User: Which surface of the cold-shock protein from Bacteriovoracales does this antibody Fv cover?

Target: MFTGQVKFLDLEKGFGFIRPDEDMDDLFFHKSACEDGVPYDGDRVIFKISKRPKGLSAIHVKILTEDKE

Starting design: VH: QVQLVQSGAEVKKPGSSVKVSCKASGGSFSDSTFSWVRQAPGQGLEYLGYIIIFFDITNYNEKFKGRVTITADKSTSTAYMELSSLRSEDTAVYYCARESIYSYYSSDYNNVWGQGTMVTVSS VL: DVVMTQSPLSLPVTLGQPASISCRSSQSLPYRNALLGINWFQQRPGQSPRRLIYKGSNRESGVPDRFSGSGSGTDFTLKISRVEAEDVGVYYCMQAMLDTSTFGQGTKLEIK

Predicted complex (target, then binder):
Amino acid sequence: MFTGQVKFLDLEKGFGFIRPDEDMDDLFFHKSACEDGVPYDGDRVIFKISKRPKGLSAIHVKILTEDKE
Amino acid sequence: QVQLVQSGAEVKKPGSSVKVSCKASGGSFSDSTFSWVRQAPGQGLEYLGYIIIFFDITNYNEKFKGRVTITADKSTSTAYMELSSLRSEDTAVYYCARESIYSYYSSDYNNVWGQGTMVTVSS
Amino acid sequence: DVVMTQSPLSLPVTLGQPASISCRSSQSLPYRNALLGINWFQQRPGQSPRRLIYKGSNRESGVPDRFSGSGSGTDFTLKISRVEAEDVGVYYCMQAMLDTSTFGQGTKLEIK
Repeated sequence: MFTGQVKFLDLEKGFGFIRPDEDMDDLFFHKSACEDGVPYDGDRVIFKISKRPKGLSAIHVKILTEDKE
Repeated sequence: QVQLVQSGAEVKKPGSSVKVSCKASGGSFSDSTFSWVRQAPGQGLEYLGYIIIFFDITNYNEKFKGRVTITADKSTSTAYMELSSLRSEDTAVYYCARESIYSYYSSDYNNVWGQGTMVTVSS
Repeated sequence: DVVMTQSPLSLPVTLGQPASISCRSSQSLPYRNALLGINWFQQRPGQSPRRLIYKGSNRESGVPDRFSGSGSGTDFTLKISRVEAEDVGVYYCMQAMLDTSTFGQGTKLEIK
């Protein structure tokens, strides 16, 4: 599992890019790969990386909610 | 600069199909998204759907689900919209619009529209 | 389905005066900042539409700064600070927050 922050969301077409916390390129995501809502610009997220024929994308994207503490 | 040229006007009979083309020049076709919008004579705009070329992701307006198919041909840099089971109320100008999936990264956002294609459905 | 309702439908304006176009959604939009799901389009007579404003308040490249977008909740506004002759046309709002984008019915801007 990886963590990162949403760089932007295109609401019309339901896609965006995540900046991973790891030192790697930004990852494409589509709303169909989001599990509990579509994250917006600046949201913190947790995700897995999928190796698609056309490149890497984020899948199983979840919004990181407020800390319990 | 990106330019979009659509296919010519068509006259169709009810129950037939029409396939409108949208040929792109300039920019990266693989990094493109295409949206399709129509406008009946004297009326407003109606959204049909989109395609995200690189990931081959399509989405369709529920009103037209089952009658609208949006595709692309990378070898000719052309997006297509096909509408089946045509009715007289489908008479409209059909527009394609293109933008890059990367345009949000820079202030150089480029939402480009084709010239429109008149589709007339009549007996 | 979300209906986007524009007001007024016809807007005669004196050159150099401000103009304001309202757009209202029929229900609360599910996104926490509904403004960011609103786009505005212009269609000049005999031309294809073009996008003016995206994500509520961001101008497209080449759009003059006399155009601005704002709003919250279910109420959204396009303002033109000083109307020019080239601004004649029909203006549409569009919501992009649900699975299917929907346009308002349009506002025809004319010079008195």

Expert: It covers a sheet bearing the target's F8, F15, F17 and F28, the adjoining loop of L11, E12 and K13, and a charged rim. The heavy chain (HC) lies across the aromatic rings, while the light chain (LC) shares the loop and reaches the target's D41 and D43.

Every structure and binding outcome here is computed, not measured. Binder residues carry HC or LC and are numbered sequentially along each chain; unprefixed residues are the target's.

User: The first round is HC N111E, in CDR-H3. What does it do?

Expert: The asparagine has no lasting contact with the target. The substitution is predicted to improve binding and is carried forward. The glutamate sits near the similarly charged E12, and HC S35 loses its hydrogen bond to that residue, so the contacts do not explain the gain.

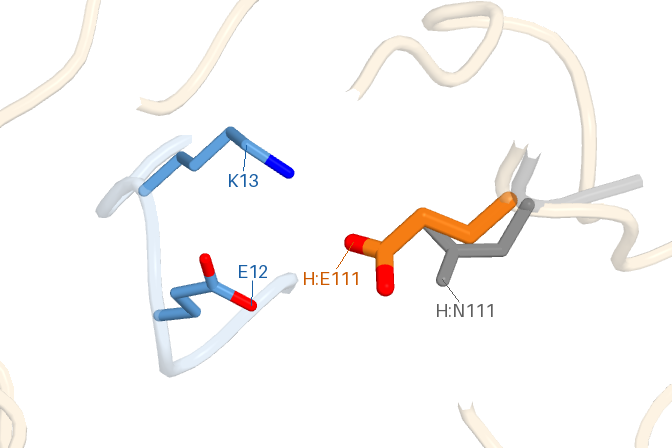
HC N111E near target E12 and K13, with the old side chain gray, the new one orange and target residues blue. Throughout, dashed lines are the polar contacts of just the one model drawn; the text goes by what most predictions agree on, which may be fewer bonds.

User: What about HC F55L, in CDR-H2?

Expert: The phenylalanine rests against F28 and R52. Leucine comes out behind the best design so far in the prediction. It keeps both partners and adds H30, but its neighbors rearrange: HC Y50 loses a hydrogen bond to H30, and F28 trades HC I52 and HC I57 for HC F54 and HC I101. That arrangement may fit less well.

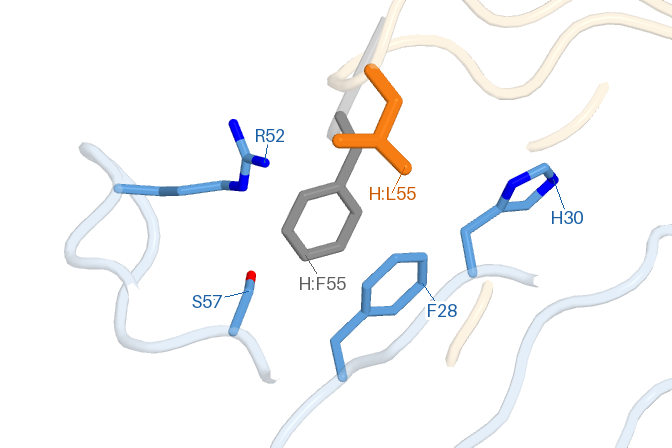
HC F55L with target F28, H30, R52 and S57.

User: How does LC A96Y fare?

Expert: This CDR-L3 alanine nestles against L11 and E12. With tyrosine, the design is far less likely to bind, by the model. No reliable placement emerges, so the new contacts are unknown, though a large ring plausibly crowds the target's loop.

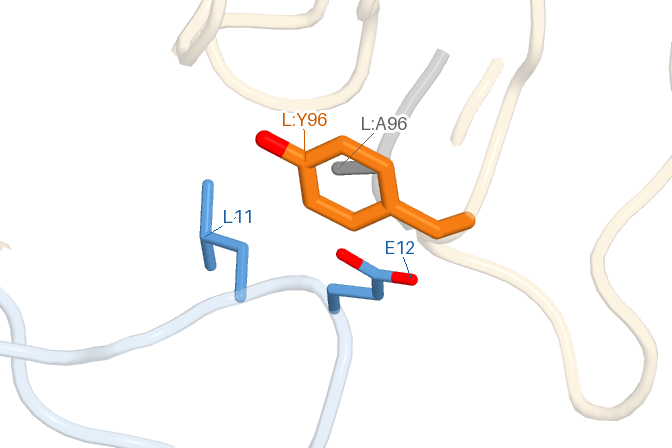
LC A96Y with target L11 and E12.

User: And LC Y31F, in CDR-L1?

Expert: The tyrosine touches L11 and Y40. Removing its hydroxyl is predicted to impair binding. Phenylalanine meets the same residues, so the contacts offer no explanation; a polar group may suit the surroundings better.

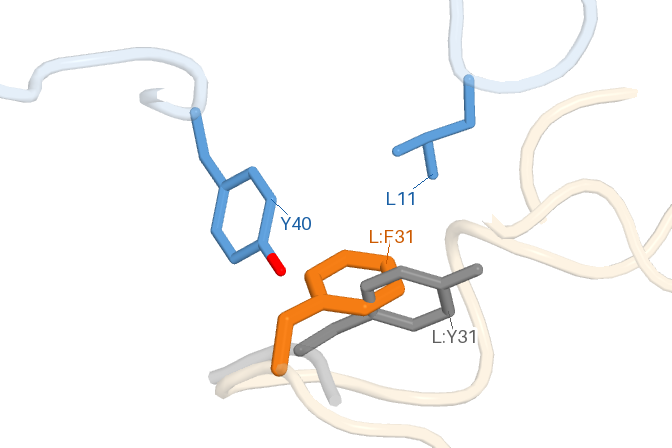
LC Y31F beside target L11 and Y40.

User: What happens with HC F55E?

Expert: The residue replaced is again the phenylalanine against F28 and R52. Glutamate comes out far ahead in the prediction, making HC N111E/F55E the best design so far. It still lies against F28, and now forms a salt bridge with R52 and a hydrogen bond to S57, while HC F54 also reaches F28. The likely advantage is a carboxylate that pairs with these polar partners as neither phenylalanine nor leucine can.

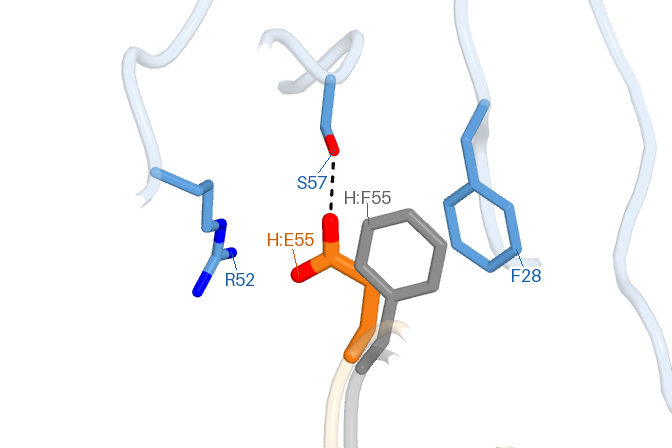
HC F55E with target F28, R52 and S57.

User: On that background, what does HC I53W do?

Expert: This CDR-H2 isoleucine makes no consistent target contact. Tryptophan is predicted to impair binding severely. It leans on K54 and hydrogen-bonds to it through the binder's backbone, and those added contacts do not account for the loss. Its bulk may strain the binder's loop.

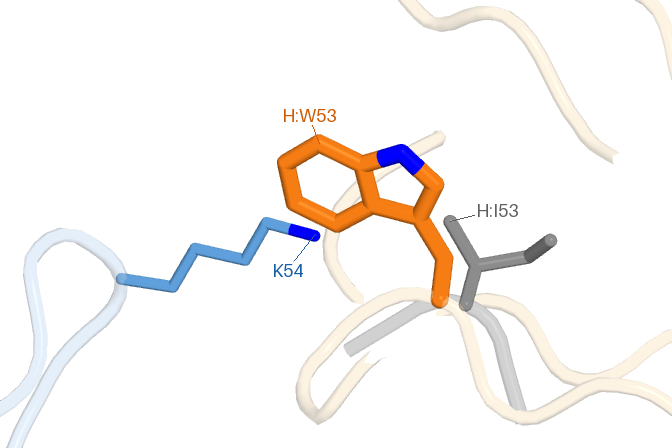
HC I53W beside target K54.

User: How about HC Y105E, in CDR-H3?

Expert: The tyrosine lies against F17 and D26 and hydrogen-bonds to the latter. By the model, the glutamate variant is less likely to bind. HC Y104 takes over the F17 contact and the bond to D26, but the new carboxylate sits close to that aspartate and probably repels it.

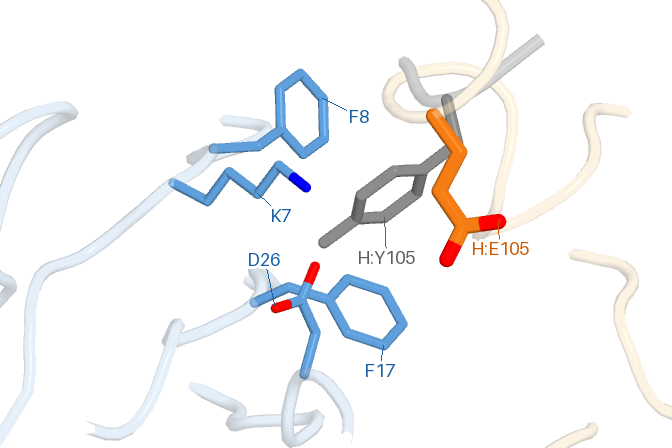
HC Y105E with target K7, F8, F17 and D26.

User: What comes of LC Y31G?

Expert: In the best design so far, this tyrosine rests on L11. Glycine falls behind in the prediction. It only grazes Y40, and losing the side chain presumably leaves L11 less covered.

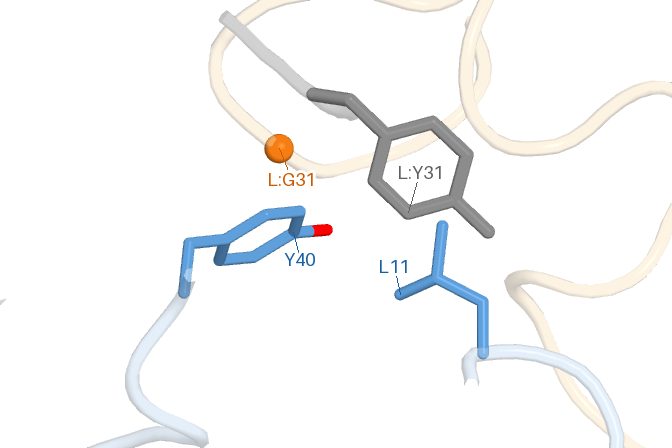
LC Y31G near target L11 and Y40.

User: What does a round with HC I101M show?

Expert: This CDR-H3 isoleucine spans F15 and F17. Methionine is predicted to weaken binding. It retains only F17, and although other residues move onto F15, the hydrogen bonds from HC Y50 to H30 and HC E55 to S57 disappear. The branched isoleucine may seat the binder better than a flexible chain does.

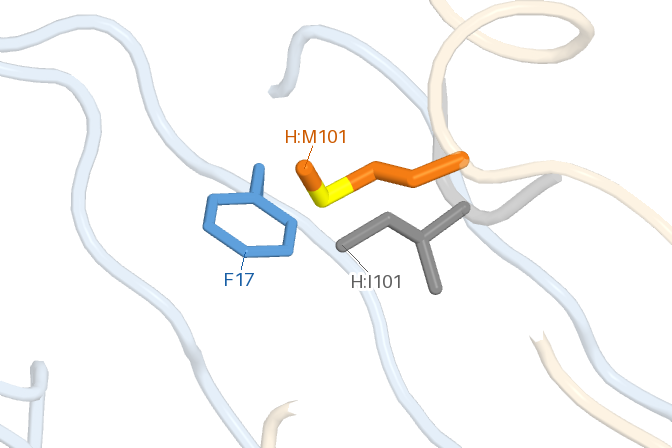
HC I101M at target F17, with the old binder superimposed on the new pose.

User: And HC I57Y, in CDR-H2?

Expert: The isoleucine contacts F28 and H30. The prediction puts tyrosine behind it. The ring meets H30 and K31 instead, HC I52 leaves F15 and F28, and HC Y50 loses its bond to H30. New hydrogen bonds from HC S35 to E12 and K13 apparently cannot make up for poorer coverage of the aromatic sheet.

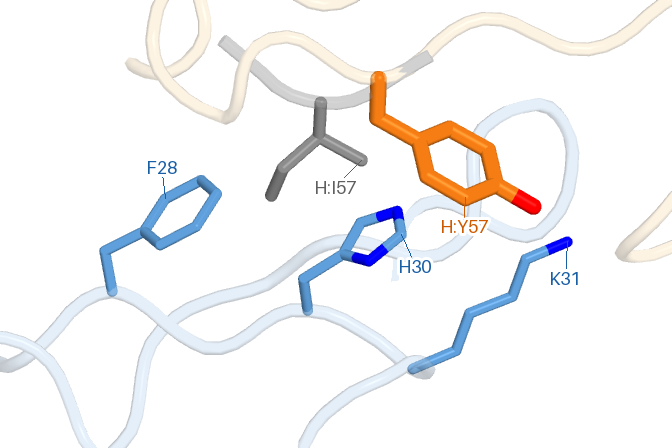
HC I57Y with target F28, H30 and K31.

User: What is the effect of HC T33V, in CDR-H1?

Expert: The threonine now both touches K13 and hydrogen-bonds to it. Valine makes binding less likely, by the model. It contacts K13 and F15 without that bond, and LC R51 ends up near the likewise positive K13. Since the two side chains are similar in shape, the missing hydroxyl is the probable cause.

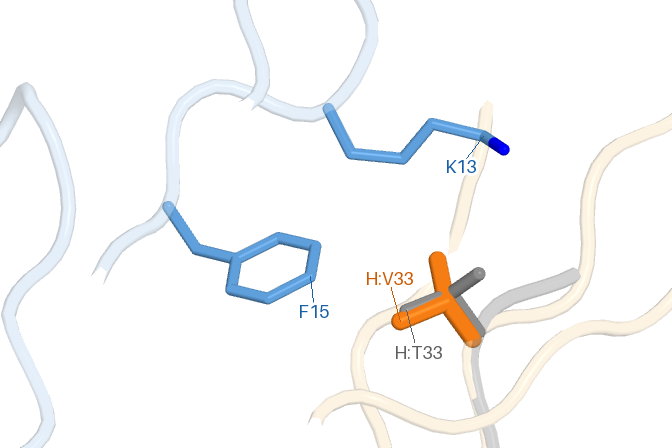
HC T33V beside target K13 and F15.

User: Where does HC Y50D land?

Expert: This CDR-H2 tyrosine lies along K13 and hydrogen-bonds to both its backbone and H30. Aspartate comes out far behind in the prediction. It still touches K13 but makes neither bond, and HC I57 slips off F28. It seems too short to bridge the target's loop and sheet.

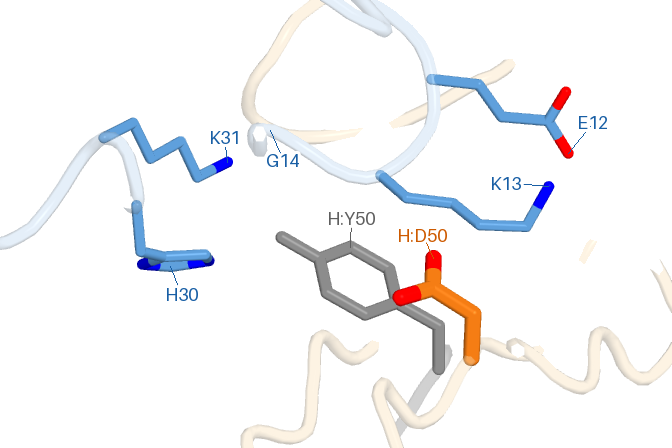
HC Y50D with target E12, K13, G14, H30 and K31.

User: What about HC Y102W, in CDR-H3?

Expert: The tyrosine sits against F17. Predicted binding is about the same with tryptophan, so tyrosine stays. The larger ring also meets F17, suggesting that either aromatic serves.

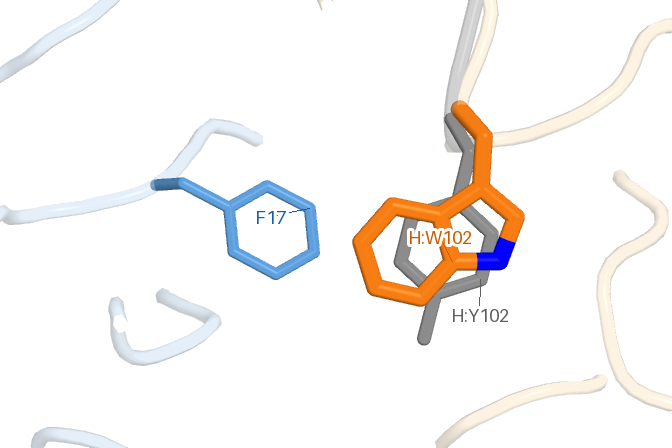
HC Y102W at target F17.

User: How does LC Y31H compare?

Expert: The tyrosine's partner is still L11. Histidine comes out roughly level in the prediction and is not adopted. It settles against Y40 instead. Taken with phenylalanine and glycine, this suggests a preference for a ring with a polar group, though no specific hydrogen bond accounts for it.

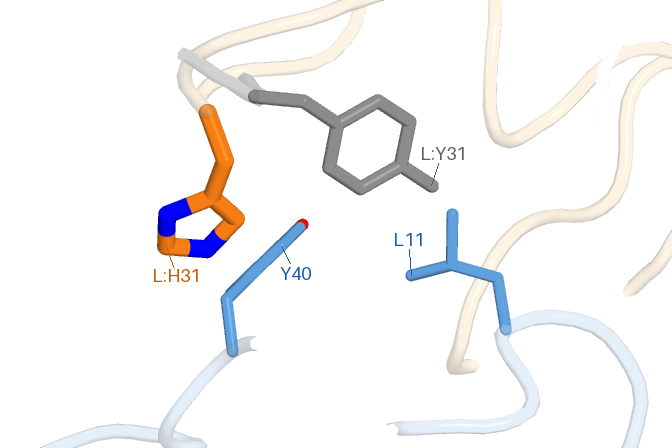
LC Y31H with target L11 and Y40.

User: And LC A96F?

Expert: The alanine touches E12 in the best design so far. Phenylalanine is predicted to impair binding greatly. It reaches L11 as well as E12, but HC Y47 loses its hold on E12 and HC T33 its hydrogen bond to K13, even as LC N39 gains one to E12. As with tyrosine, bulk here probably unseats the target's loop.

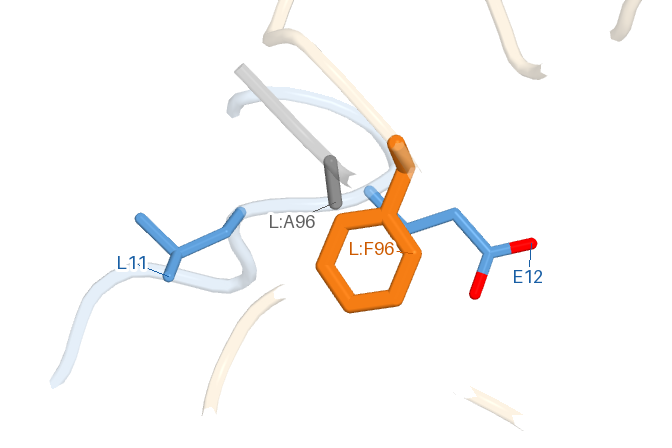
LC A96F beside target L11 and E12.

User: What follows from HC Y104L?

Expert: This CDR-H3 tyrosine covers K7 and F8. The model makes the leucine variant much less likely to bind. Leucine contacts F8 and D10, HC Y105 shifts onto K7 and F8, and HC I57 loses F28. A broad ring may suit this patch better than an aliphatic group beside an aspartate.

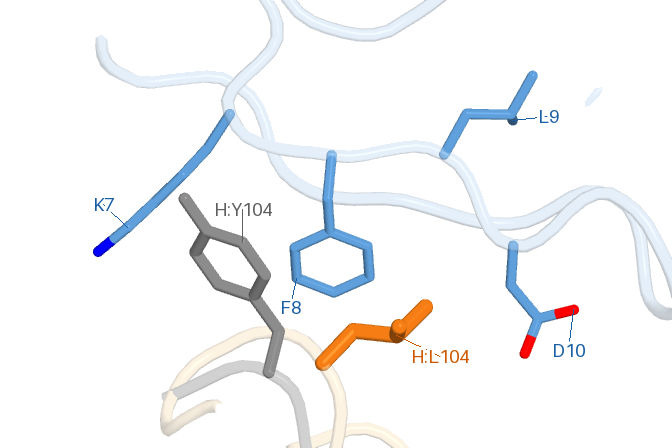
HC Y104L with target K7, F8, L9 and D10.

User: What does HC F54Q change?

Expert: This CDR-H2 phenylalanine touches F28 and K54. Glutamine leaves predicted binding essentially unchanged and is not kept. It merely brushes R52, and HC E55 loses its bond to S57, so neither the ring nor that bond appears essential.

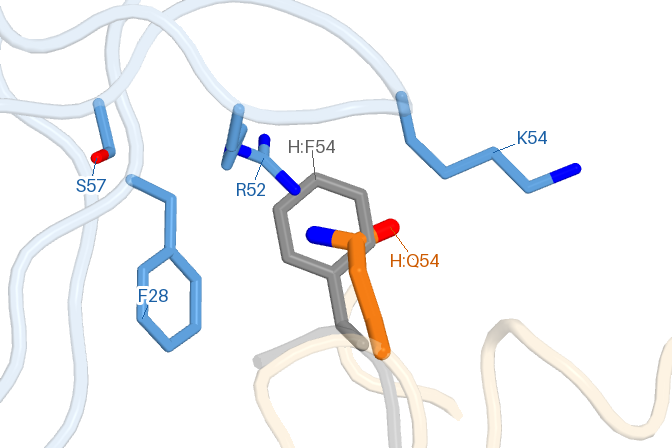
HC F54Q with target F28, R52, K54 and S57.

User: Which design ranks highest overall?

Expert: HC N111E/F55E, with the LC unchanged, which comes out far ahead of the start in the prediction.

Its sequence: VH: QVQLVQSGAEVKKPGSSVKVSCKASGGSFSDSTFSWVRQAPGQGLEYLGYIIIFEDITNYNEKFKGRVTITADKSTSTAYMELSSLRSEDTAVYYCARESIYSYYSSDYNEVWGQGTMVTVSS VL: DVVMTQSPLSLPVTLGQPASISCRSSQSLPYRNALLGINWFQQRPGQSPRRLIYKGSNRESGVPDRFSGSGSGTDFTLKISRVEAEDVGVYYCMQAMLDTSTFGQGTKLEIK

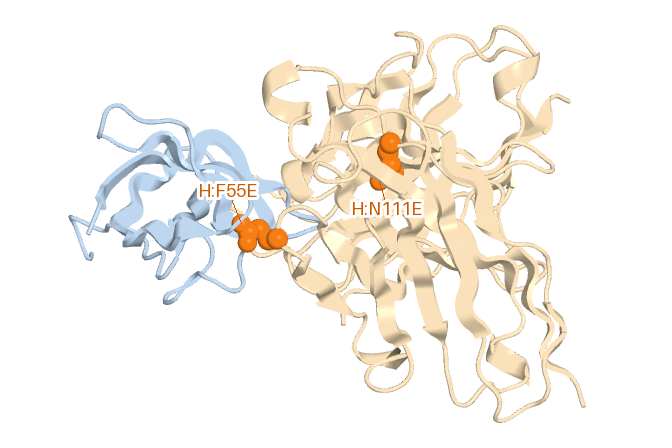
The whole final complex, with the target pale blue, the binder pale orange and the side chains of HC N111E/F55E as orange spheres.

User: What does this target want from a binder?

Expert: On the aromatic sheet, the predictions favor branched hydrophobic residues at HC 57 and HC 101, tyrosines at HC 104 and HC 105, and either tyrosine or tryptophan at HC 102. Around the target's loop, they favor hydrogen bonds to K13 from HC T33 and HC Y50, a small residue at LC 96 and a polar ring at LC 31.

At the rim, they favor glutamate at HC 55, opposite R52. The modelled salt bridges from LC R32 to D43 and LC K55 to D41 persist, though no round tests them. Glutamate is also preferred at HC 111, for unclear reasons, while HC 54 tolerates glutamine.

The predictions argue against large rings at LC 96 or HC 53, an acid at HC 105 facing D26, and trading the tyrosines at HC 50 or HC 104 for shorter side chains.